Side-chain choices in a minibinder against an SIS domain protein

The surface covered by this minibinder, on an SIS domain-containing protein from the Terrabacteria group, combined a largely hydrophobic helix face, an adjoining pocket, and loops with exposed backbone and an acidic side chain. All structures and outcomes described here were computed, and none was measured in a laboratory.

Target sequence: MNYRQTYQSILSECNIALEKVREEDVKQCIELILQAEKVFFIGVGRVKLAIEAFAKRLSHLGVYSVIVGQITEPAMTDKDILIVASGSGESLIPVAIAQKAKQIGGKIIHLGSNPHSSLAPITDVMVRIPVQTKLYLADEIQSEQPMSSLFEQSLLLLGDTIAKMIVEKEKIQLKSLWKFHANLE

Starting binder, 67 residues: SNHSHDVGDVAADAAERALKAIEDGDDEFLRAFYLDMHGSDVLTPEAIEKIREAAREIIAINEQRHQ

In the binder's first helix, V7 sat in the pocket formed by target F40, V68, M76, K100 and A101, while V10 and A14 lay along the target helix. In its second helix, F29, A32, F33 and D36 gathered around target L92. From its third, R65 reached the target loop running from G69 to E73. This design was the initial baseline, and each step was compared with the best design up to that point.

Step 1, S1L/D36M, was computed to be unfavorable. Binder S1 had no steady contact, whereas D36 had hydrogen-bonded to the backbone of target L92 and I93. Methionine is a poor substitute for such an acceptor, a plausible cause, although the variant could not be placed reliably on the target.

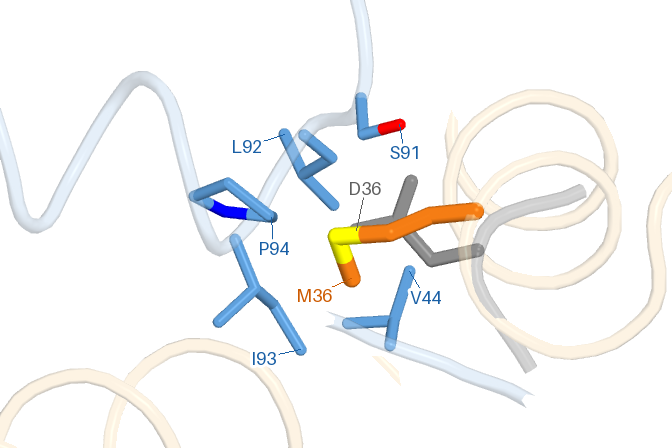
D36M overlaid on the baseline pose near target S91, L92 and I93, with the old side chain gray, the new one orange and target residues blue. Each close-up shows one of several predicted models, with close polar atoms joined by dashes; the description keeps to bonds found in a majority of the models.

Step 2, D6H/A32F, was expected to hurt. It removed a negative loop charge near target E73 and put a large ring where alanine had rested against target L92. Crowding was possible, but without a dependable model of the complex the cause stayed uncertain.

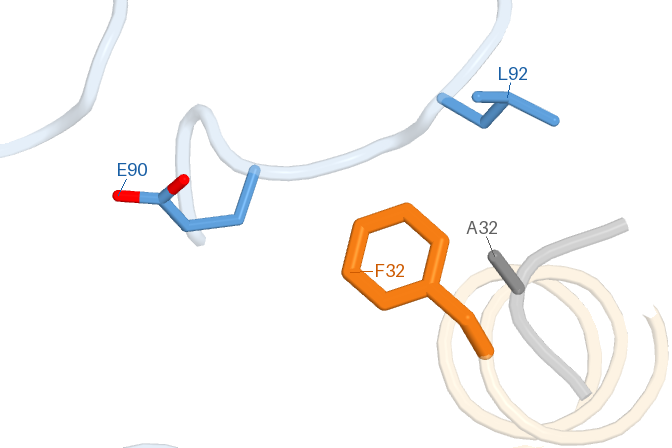
A32F overlaid on the baseline pose beside target E90 and L92.

In step 3, F33L/M37S was predicted to bind more weakly. Binder F33 had covered target L92 and I93, and M37 had touched target V44. No clear binding arrangement emerged, perhaps because both replacements offered less hydrophobic surface.

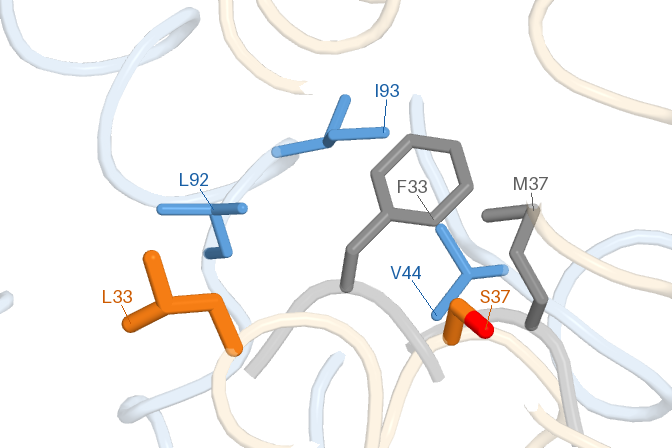
F33L/M37S overlaid on the baseline pose with target V44, L92 and I93.

Step 4, N2D/V7L, was computed to be favorable. L7 kept valine's pocket contacts, reached target I97 and made a backbone hydrogen bond to target E73. Binder position 2 lost its faint contact with target K100, and D36 its packing against target V44. Better filling of the pocket was the likeliest explanation, though neither mutation was tested alone. Both entered the baseline.

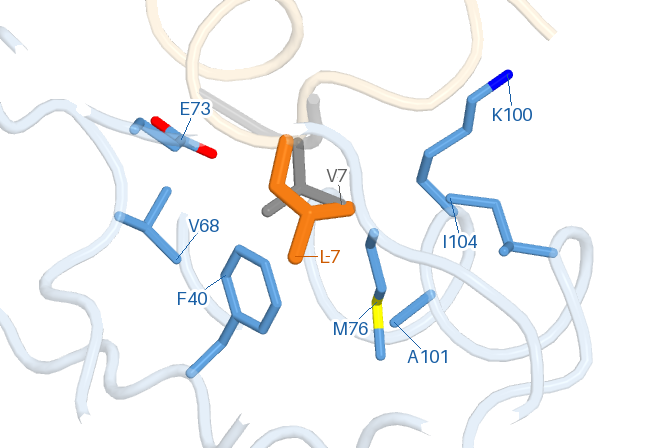
V7L among target F40, V68, M76, K100 and A101.

Step 5, H5N/H38F, gave what was expected to be a weaker binder. In the binder's opening loop, N5 preserved the backbone pairing with target M76 but exchanged packing on that residue for another hydrogen bond. Position 38 had no steady target contact before or after, and contacts were gained elsewhere, so the interface did not explain the decline.

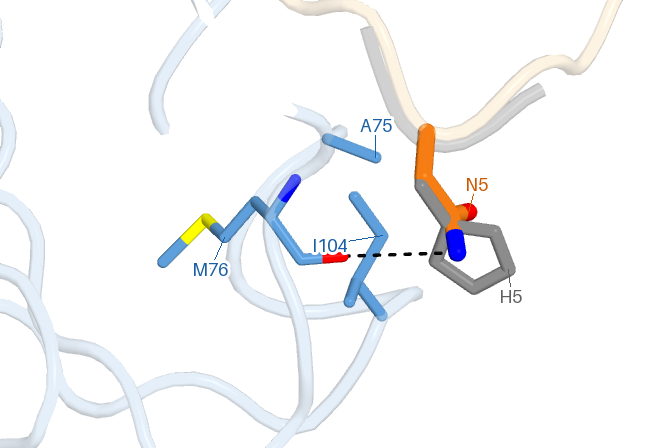
H5N beside target A75, M76 and I104.

Step 6, H5N/K50R, left predicted binding essentially unchanged, and neither mutation was kept. N5 behaved as before, while position 50 in the third helix made no lasting contact. The comparison suggested that H5N was tolerated and that H38F had been the liability in step 5.

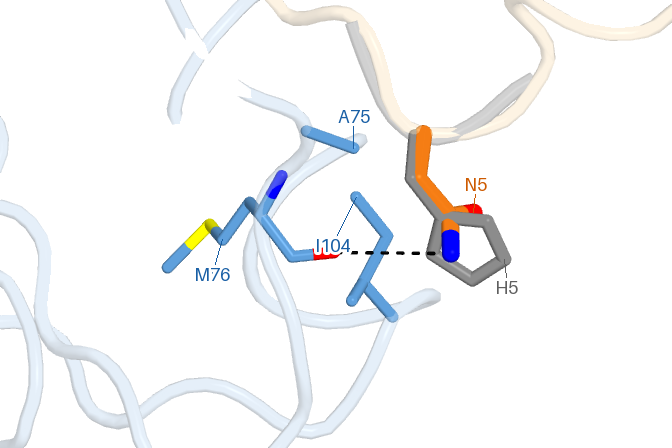
H5N with target A75, M76 and I104.

In step 7, A32I/R65V was predicted to bind much more weakly, and its position on the target became uncertain. Binder R65 had lain along target G69, Q70 and I71 and formed a salt bridge with E73. Valine lacked both the reach and the charge, while branched I32 may have fitted poorly against target L92.

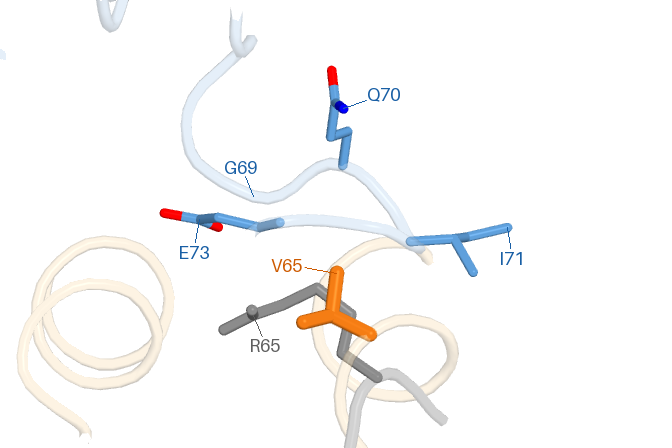
R65V beside target G69, Q70, I71 and E73.

Step 8, F33D/R65E, was computed to be strongly unfavorable. No reliable complex was obtained, but chemistry suggested two problems: a carboxylate replaced the ring against target L92, and another replaced the positive partner of target E73.

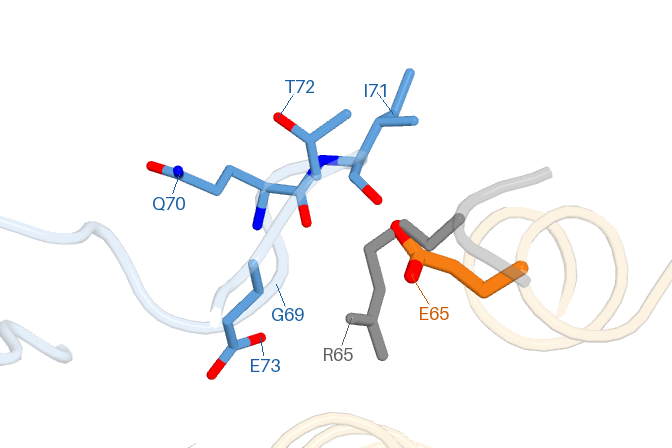
R65E along the target loop from G69 to E73.

Step 9, D36N/R65L, was expected to hurt greatly, again leaving no settled placement. Asparagine retained aspartate's size but not its charge, possibly weakening the hydrogen bonds to the backbone of target L92 and I93. Leucine could not preserve the salt bridge to target E73.

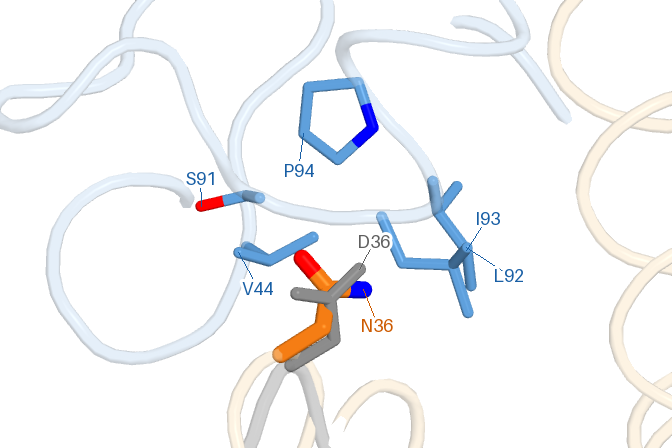
D36N overlaid on the baseline pose near target V44, S91, L92 and I93.

With A32M/R65D, step 10 produced an expected far weaker binder that could not be positioned with confidence. Methionine added bulk by target L92, and aspartate brought like charge toward target E73. Every replacement of R65 had thus accompanied a large decline, which implicated the arginine, although a second mutation was always present.

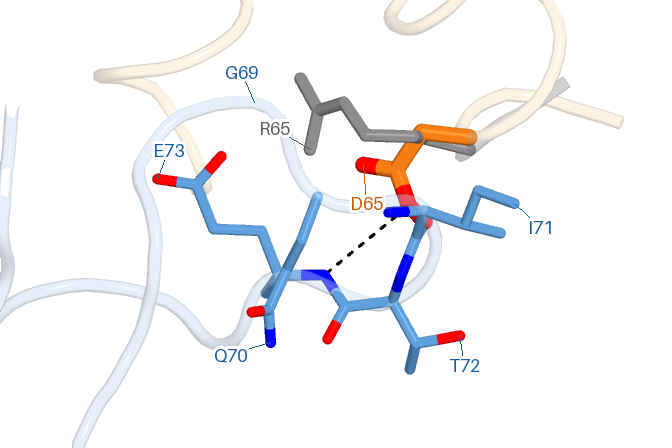
R65D along the target loop from G69 to E73.

In step 11, D6Y/A11L was predicted to bind much more tightly. Y6 replaced an acid near target E73 with a ring resting on target P74 and A75, and L11 packed against target I93, which alanine had only grazed. Relief of repulsion and added hydrophobic burial may both have contributed. Elsewhere, binder D36 regained target V44 and paired its backbone with that of G45, and binder I61 met target I71. R65 lost its salt bridge, so that interaction appeared dispensable here. Both mutations were carried forward.

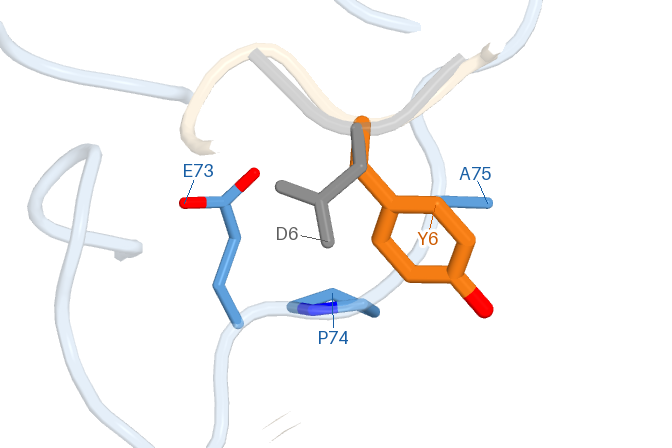
D6Y beside target E73, P74 and A75.

Step 12, H5R/A14L, was expected to help, and became the baseline. R5 retained histidine's hydrogen bonds to the backbone of target M76. L14 turned a marginal contact with target I93 into packing, and binder F33 gained contact with target L92. Fuller coverage of this hydrophobic patch was a reasonable explanation, though a contribution from arginine could not be excluded.

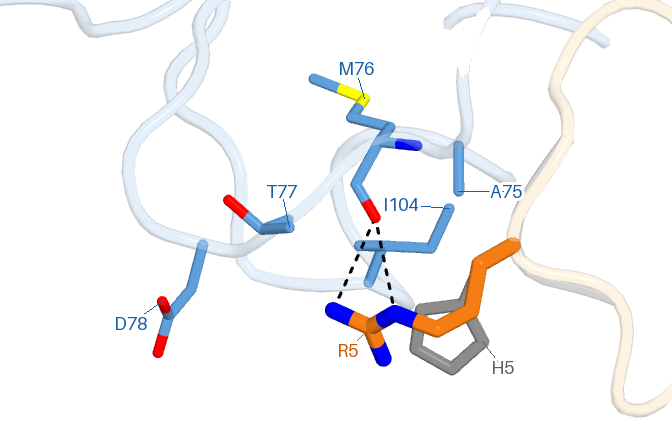
H5R near target A75, M76, T77 and D78.

Step 13, D2I/F33D, was computed to be highly unfavorable. I2 lost the backbone hydrogen bond that D2 had by then formed with target K100. D33 hydrogen-bonded to the backbone of target L92 and I93, but binder L11, A32 and D36 each lost packing nearby. The new bonds probably could not repay the cost of placing a charge on a hydrophobic patch, close to the already negative D36.

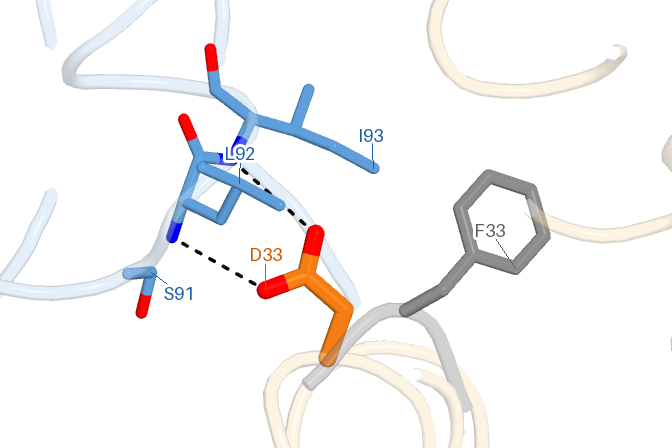
F33D against target S91, L92 and I93.

In step 14, G8K/D36Y was predicted to bind far more weakly. K8 added contact with target E73, and Y36 reached target I42 but gave up the hydrogen bonds to the L92 and I93 backbone. Binder D2, R5 and L11 also lost interactions. Bulk seemed no substitute for aspartate's bonding, and lysine may have disturbed the first helix.

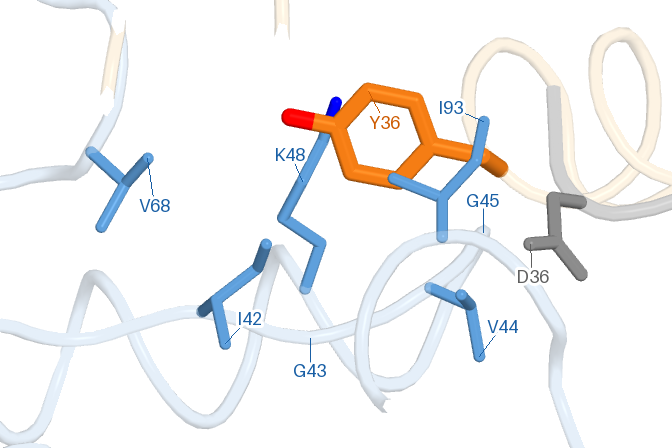
D36Y among target I42, V44, G45 and I93.

Step 15, R5E/D36G, was expected to hurt severely. E5 kept its backbone pairing with target M76 but lost the additional hydrogen bond, and binder D2 lost its bond to target K100. G36 merely brushed target V44 and G45. Stripping away the aspartate fitted the earlier declines at position 36, although the charge reversal at position 5 could have shared the blame.

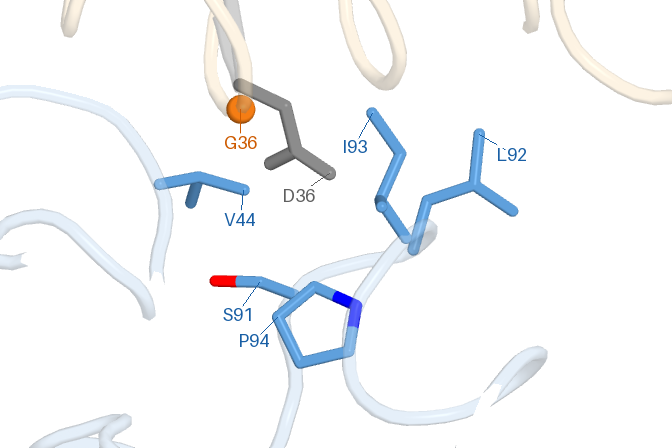
D36G near target V44, S91, L92 and I93.

Step 16, Y6F/G8H, was computed to be very unfavorable. F6 still lay on target P74 and A75 and also touched E73. H8 packed on target G69 and hydrogen-bonded to its backbone, while binder R65 lost those same interactions and R5 lost a bond to target M76. Histidine may have displaced R65, consistent with limited room at position 8, but the missing tyrosine hydroxyl was not tested separately.

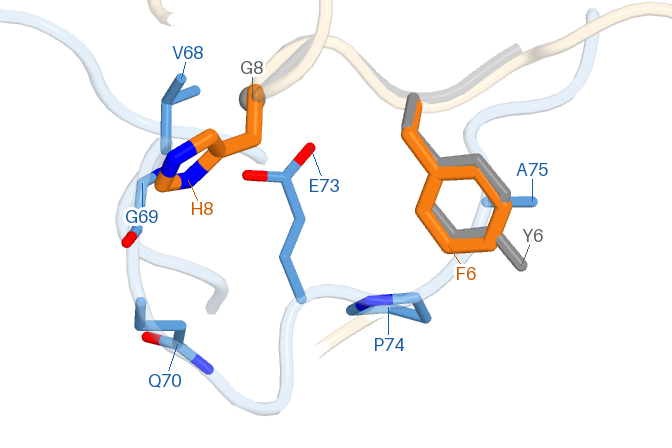
Y6F/G8H with target G69, E73, P74 and A75.

The best design was therefore the baseline from step 12, carrying N2D/H5R/D6Y/V7L/A11L/A14L. Its interface was modelled with confidence, and it was predicted to bind much more tightly than the starting binder.

Final sequence: SDHSRYLGDVLADLAERALKAIEDGDDEFLRAFYLDMHGSDVLTPEAIEKIREAAREIIAINEQRHQ

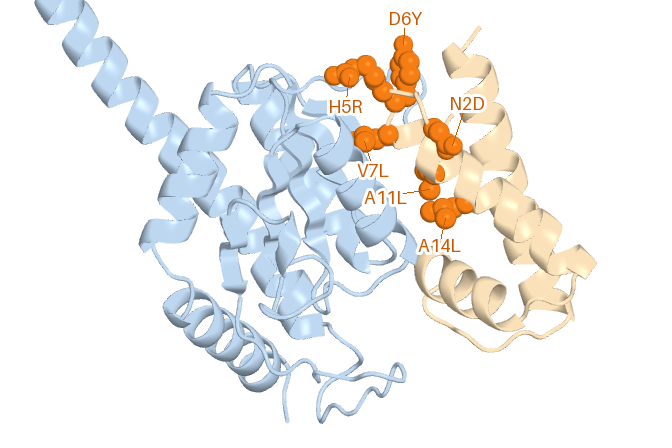
The final complex, with the target pale blue, the binder pale orange and side chains that differ from the start shown as orange spheres.

Taken together, the predictions favored generous hydrophobic coverage from the binder's first helix: leucine at 7 in the pocket, and leucines at 11 and 14 against target I93, alongside the unchanged V10. In the preceding loop they favored tyrosine at 6 over an acid near target E73, and a residue such as arginine at 5 that bonded to the backbone of target M76. They also favored keeping F33 on target L92 and I93, D36 to accept hydrogen bonds from the backbone there, and the long R65 along the target loop from G69 to E73.

The changes predicted to be worth avoiding were acids at binder positions 5, 33 and 65, larger residues in place of G8 or A32, and every tested replacement of D36 or R65. Because mutations came in pairs, these preferences remained inferences, best supported where several variants agreed.